Design review of a nanobody against a Hyphomicrobiales DUF3168 domain-containing protein

Target sequence: MASPEAFDVIVDQIADRWTTTPVVFENDAFDLPETPAPFIYVEVFGDFFGQASIGDEPRDNNLWREGGQADFHVMTPNGTGSREARSLASQIAGLFRGQDIAGVSFLDASIGAGDPGRAFAGYYAMTATVNFERDE

Starting nanobody: QVQLVESGGGLVRPGGSLRLSCAASGSTISNYYMGWYRQAPGKQRELVARISTSGFINYADSVKGRFTISRDNAKNAVYLQMNSLKPEDTAVYYCNALSISGGLGTYWGQGTQVTVSS

Folding the sequences together gives this model.
Amino acid sequence: MASPEAFDVIVDQIADRWTTTPVVFENDAFDLPETPAPFIYVEVFGDFFGQASIGDEPRDNNLWREGGQADFHVMTPNGTGSREARSLASQIAGLFRGQDIAGVSFLDASIGAGDPGRAFAGYYAMTATVNFERDE
Amino acid sequence: QVQLVESGGGLVRPGGSLRLSCAASGSTISNYYMGWYRQAPGKQRELVARISTSGFINYADSVKGRFTISRDNAKNAVYLQMNSLKPEDTAVYYCNALSISGGLGTYWGQGTQVTVSS
Repeated sequence: MASPEAFDVIVDQIADRWTTTPVVFENDAFDLPETPAPFIYVEVFGDFFGQASIGDEPRDNNLWREGGQADFHVMTPNGTGSREARSLASQIAGLFRGQDIAGVSFLDASIGAGDPGRAFAGYYAMTATVNFERDE
Repeated sequence: QVQLVESGGGLVRPGGSLRLSCAASGSTISNYYMGWYRQAPGKQRELVARISTSGFINYADSVKGRFTISRDNAKNAVYLQMNSLKPEDTAVYYCNALSISGGLGTYWGQGTQVTVSS
């Protein structure tokens, strides 16, 4: 699970810049619409890697780097092809890829067939994955 | 569902202070990320400060050490204390509520003008 800090940066950027589709985060009681329409399901992963956690020398602080990824699962109705899904995935990746936002460095992005951790009946998944780092 | 009304804006000289208030109604703010944004003429709207449901606070670099956000869930209100004001702080300030439950939802107040000028 990503830190609250990294998660909040991603939430703020989406809330500020994305109006194209609804957006749903992990563990959300989101009711799918009766008529399927595109939306984005977001999963954020991260872990801490301590540079000073090995060795005997005491350190003045706990220097930790969080490294992780944001998965933007673009969910589009089944039977509508993949062009819209690819376009939306490219657009949302573009809000993050290669940018430093509020202390989080967003790095590589990739787009491909999705594997969301939650099933959405009647939808096709195309996932944009953006890697990120931050130092605590 | 939530309605937000800002107050406390006005004209102030450089170095002065203002306290913005945001009164919320229609829903309790306890389950919302609450924040302040600002927009100067000809510029993009920018985040000033946000306080999460658990009390974690994120400030824009340009206001760190000068501005303080706080929330009072019992009064259903959010505040922005602005000290050491500079001409570049001149903007319309908006209260914002952000819900991540039931899909991402954003709610905005109508804004309050802050002008920092000699």

The site centred on a target helix carrying acidic D8, D12 and D16 beside nonpolar F7, V11, I14 and A15. It extended to a strand bearing V23 and F25 and a loop bearing D28. Binder residues Y33 in CDR1, R50 in CDR2, and Y37 and L47 in the framework met the helix's acids, while CDR3 covered the nonpolar patch and reached the loop.

Numbering is sequential along each chain and follows no antibody scheme. All structures and binding outcomes here were computed, not measured. Each mutant was made by replacing binder residues in the incumbent, the best design up to that point.

1. The mutant bearing F56L and L104H was predicted to stick to the target far worse than the starting design. F56 in CDR2 had rested against target E5. L104 in CDR3 had nestled among target I14, A15, V23 and F25, with a main-chain hydrogen bond to V23. Polar histidine plausibly suited that patch poorly, but the mutant could not be placed reliably, and neither replacement was tested alone.

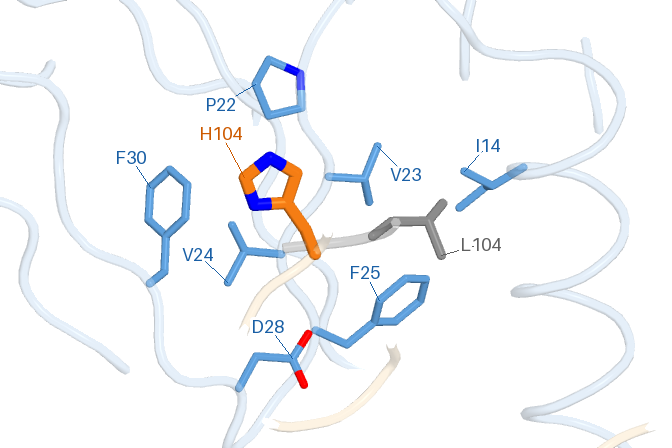
L104H near target I14, V23 and F25, with the old side chain gray, the new one orange and target residues blue. Dashes in these pictures mark polar contacts in a single prediction; the text goes by what most predictions agree on, which may be fewer bonds.

2. With S52N and L98I, the modelled association with the target seemed to improve, and this mutant became the incumbent. In CDR2, S52 had only grazed target D8, whereas the longer asparagine lay against it and formed a hydrogen bond. In CDR3, isoleucine kept leucine's contacts with target V11 and A15. Elsewhere, binder Y37 gained a hydrogen bond to the target D12 backbone, binder Q44 and T106 met target R17 and A15 respectively, and binder F56 left target E5. The bond to D8 may have helped, though the replacements were not separated.

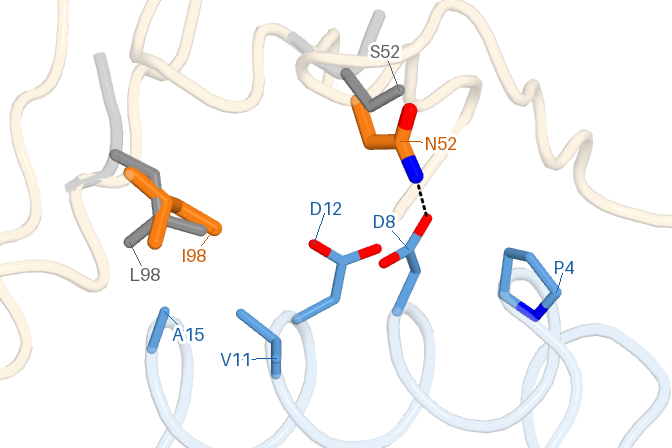
S52N and L98I with target D8, V11, D12 and A15.

3. After I98F and G103S, both in CDR3, the predicted affinity was far lower. I98 had touched target V11 and A15, and the G103 backbone had hydrogen-bonded to target D28. No dependable arrangement emerged for the mutant. The ring may have crowded the helix, or serine may have restricted a turn that needed glycine.

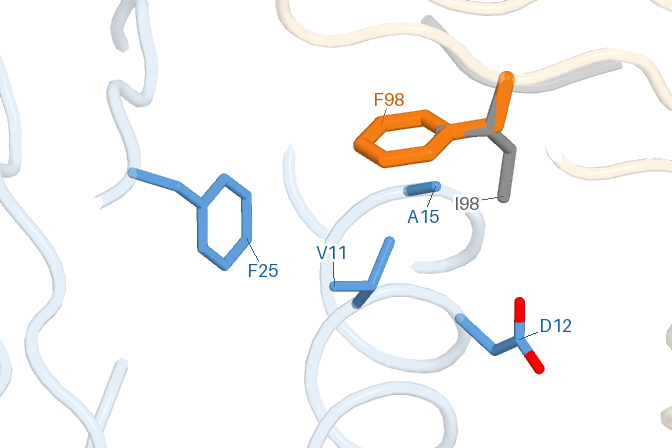
I98F overlaid on the incumbent's pose, beside target V11, A15 and F25.

4. With R50K and L104W, the binder's computed hold on the target loosened greatly. R50 had formed a salt bridge with target D12, and L104 had sat between the target's helix and strand. Lysine kept the charge without arginine's broad hydrogen-bonding group, and tryptophan was possibly too large for leucine's place. With the new contacts uncertain, either could have been responsible.

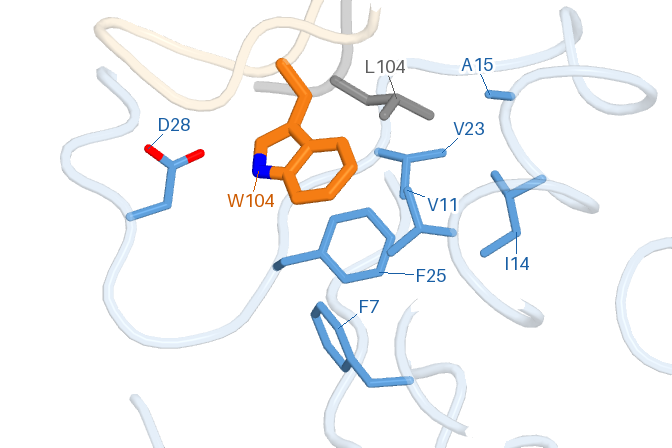
L104W overlaid on the incumbent's pose, among target I14, A15, V23 and F25.

5. When Y33K and R50L were applied, contact with the target was expected to weaken sharply. Y33 had hydrogen-bonded to target D8 and leaned on V11, while R50 had paired with target D12. The mutant had no convincing binding mode, which suggested that a positive charge at 33 could not make up for removing both the ring and the arginine.

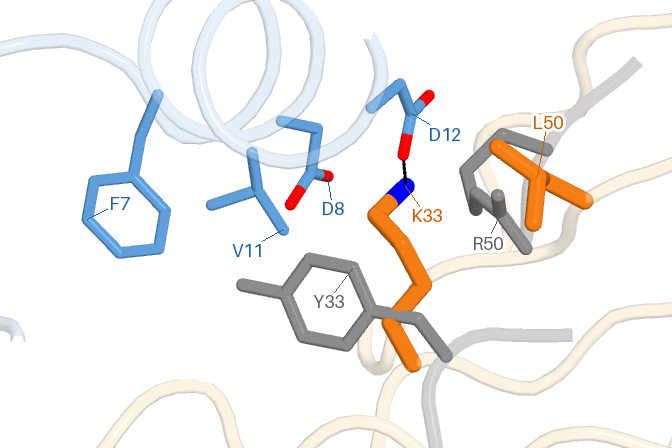
Y33K and R50L with target D8, V11 and D12.

6. The mutant bearing Y33H and I100V was predicted to stick far worse than the incumbent. Y33 had engaged target D8 and V11, and I100 in CDR3 had lain against target F7 and F25. Both new side chains were smaller and may have fallen short of those partners, although the modelled complex was too uncertain to show it.

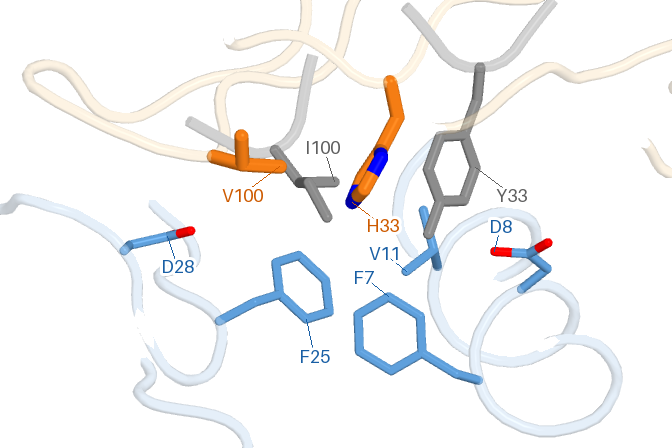
Y33H and I100V with target F7, D8, V11 and F25.

7. With I100D alone, the modelled association seemed to deteriorate severely. Isoleucine had offered a nonpolar surface to the rings of target F7 and F25, and the mutant found no clear placement. Burying a carboxylate there was probably costly, especially with target D28 nearby.

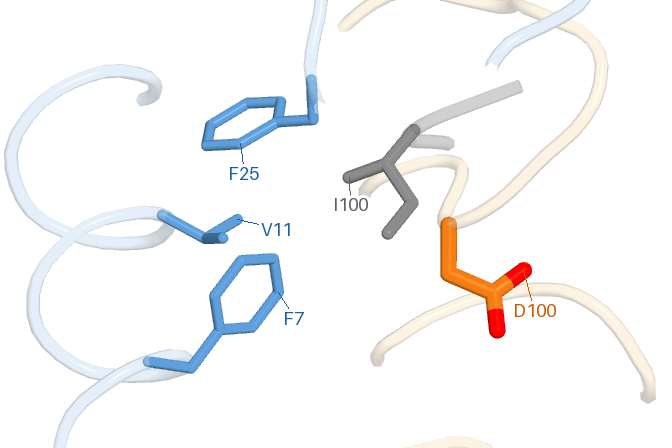
I100D overlaid on the incumbent's pose, facing target F7, V11 and F25.

8. After F56S, the predicted affinity was higher, and the replacement was carried forward. F56 had by then been resting on target P4, whereas serine merely brushed target E5. Binder R50 added a salt bridge to target D8 and binder I100 reached target V11, while binder N52 lost its packing against D8 but kept the hydrogen bond. Removing a bulky peripheral ring may have let the binder settle better onto the helix.

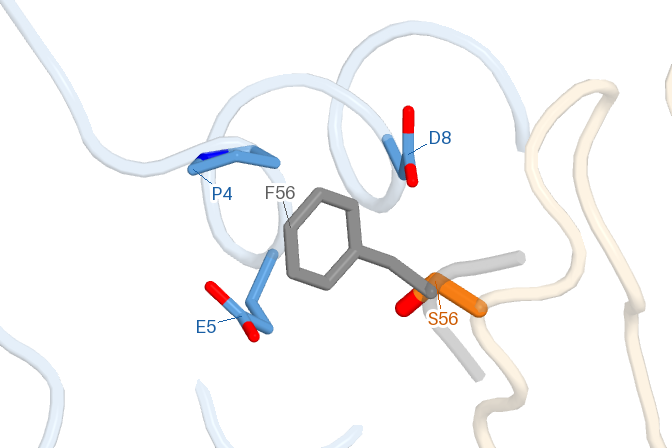
F56S beside target P4, E5 and D8.

9. With N52F, the computed hold on the target loosened, so asparagine stayed. The phenylalanine lay against target D8 and D12 but could not supply asparagine's hydrogen bond to D8. Framework residues Q44 and R45 of the binder also lost their hydrogen bonds to target R17. A nonpolar ring was apparently a poor substitute for a hydrogen-bond donor beside these acids.

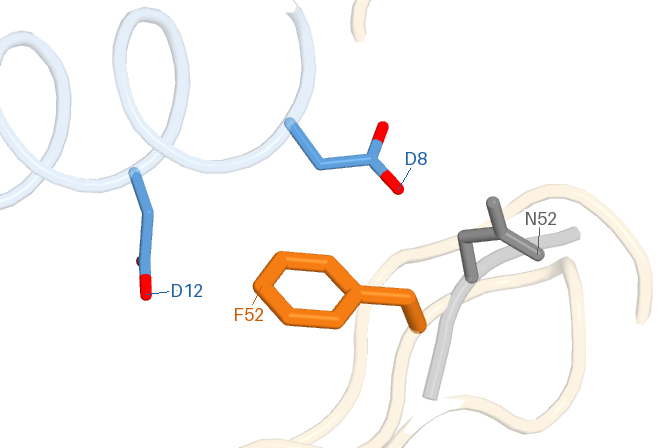
N52F beside target D8 and D12.

10. When S101G and T106H were applied in CDR3, contact with the target was expected to weaken greatly. S101 had scarcely reached target D28, and T106 had rested on target A15. These modest contacts did not explain so large a loss, and no trustworthy structure was obtained. Added loop flexibility or crowding at A15 remained possible causes.

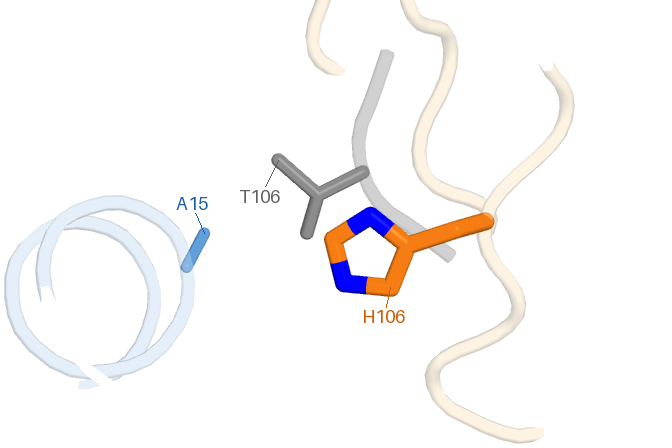
T106H beside target A15.

11. The mutant bearing G102R and T106W was predicted to stick far worse than the incumbent. In CDR3, the G102 backbone had hydrogen-bonded to target D28, and T106 had touched target A15. Both replacements added considerable bulk, which might have distorted the loop or obstructed its approach, but the new contacts could not be established.

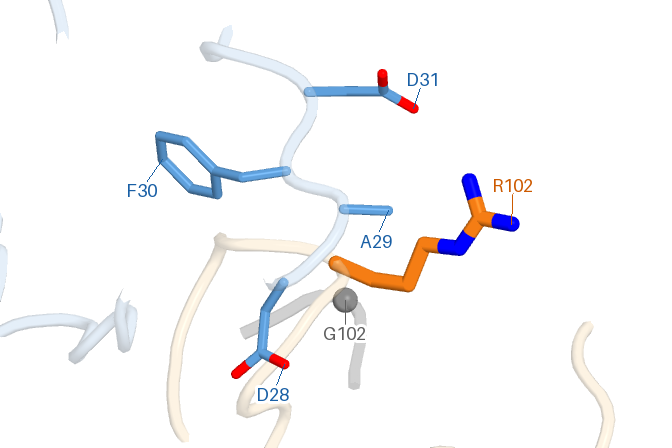
G102R near target D28, A29, F30 and D31.

12. With R50T alone, the modelled association seemed to deteriorate drastically. R50 had formed salt bridges with both target D8 and D12, and the mutant could not be positioned with confidence. Threonine had neither the charge nor the reach for that role, so this result pointed to the arginine as an anchor.

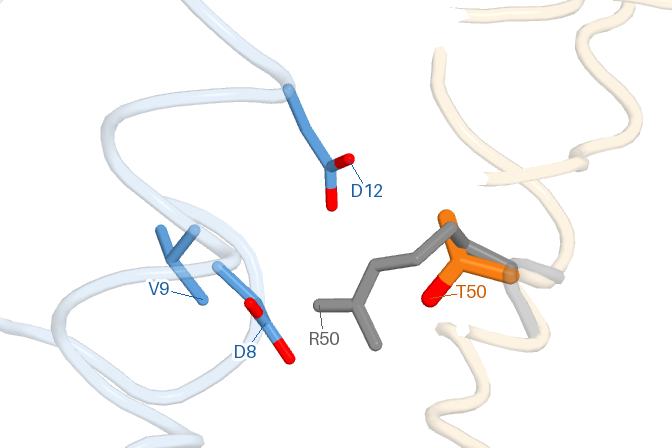
R50T overlaid on the incumbent's pose, facing target D8, V9 and D12.

13. After I98F and L104I, the predicted affinity was far lower. I98 had met target V11 and A15, and L104 had fitted against target I14, A15, V23 and F25. The mutant's placement was unresolved. Both positions stayed nonpolar, so size or branching probably mattered, though the loss could not be assigned to either replacement.

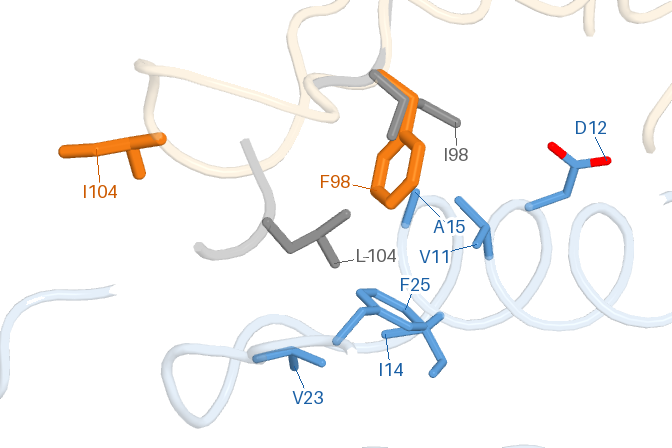
I98F and L104I overlaid on the incumbent's pose, with target V11, I14, A15, V23 and F25.

14. With N58Q and I100F, the computed hold on the target tightened, and this mutant became the incumbent. In CDR2, N58 had only skimmed target V9 and A102, whereas the longer glutamine settled against A102. F100 kept isoleucine's contacts with target F7, V11 and F25 and added D28. The backbones of binder G102 and G103 lost their hydrogen bonds to target D28 and in this mutant bonded to the backbone of target A29. Aromatic packing, glutamine's reach or both could have produced the gain.

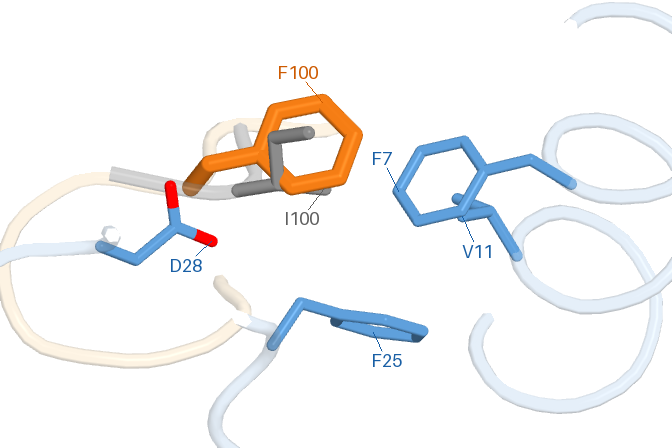
I100F among target F7, V11, F25 and D28.

15. When R50L and N52S were applied, contact with the target was expected to weaken sharply. R50 had bridged target D8 and D12, and N52 had hydrogen-bonded to D8. No reliable complex emerged. Loss of the positive charge was a likely cause, given R50T, although the shorter serine may have contributed.

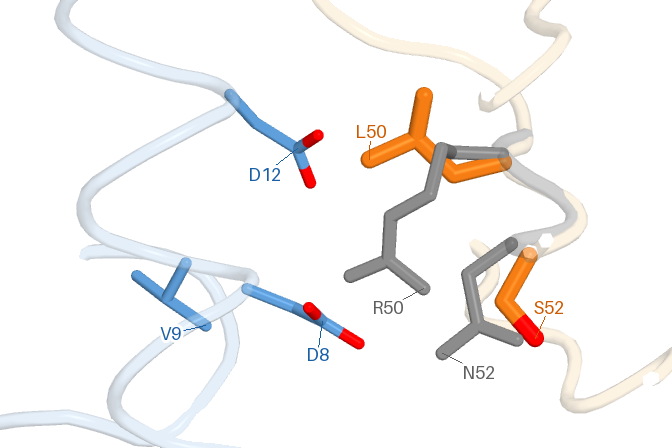
R50L and N52S overlaid on the incumbent's pose, facing target D8, V9 and D12.

The best design overall was mutant 14, which carried S52N, F56S, N58Q, L98I and I100F. It was predicted to bind far better than the starting nanobody, and its interface was modelled with confidence.

Final nanobody: QVQLVESGGGLVRPGGSLRLSCAASGSTISNYYMGWYRQAPGKQRELVARINTSGSIQYADSVKGRFTISRDNAKNAVYLQMNSLKPEDTAVYYCNAISFSGGLGTYWGQGTQVTVSS

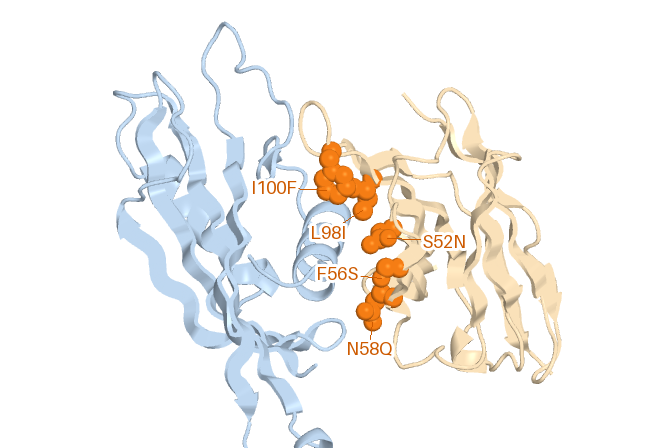
The whole final complex, with the target pale blue, the binder pale orange and side chains that differ from the start as orange spheres.

Against the target's acidic helix, the predictions favored positive charge and hydrogen-bond donors: binder R50 spanning target D8 and D12, with binder Y33 and N52 also bonding to D8. The framework extended this polar surface, with binder Q44 and R45 meeting target R17 and D16, although neither position was varied. At binder position 56, small serine was preferred to phenylalanine.

Against the nonpolar patch, they favored hydrophobic CDR3 side chains of particular shapes: I98 over target V11 and A15, F100 against target F7, V11 and F25, and L104 between helix and strand. Binder Q58 added a contact with target A102. The support for N52, I98, Q58 and F100 over the starting residues came from paired replacements.

The clearest things to avoid, each predicted to weaken binding on its own, were a short neutral residue at binder position 50, an acid at 100 and, less severely, a nonpolar ring at 52. On the weaker evidence of paired replacements, the predictions also favored keeping binder Y33, L104 and the S101–G102–G103 stretch, and avoiding rings at 98 and 106.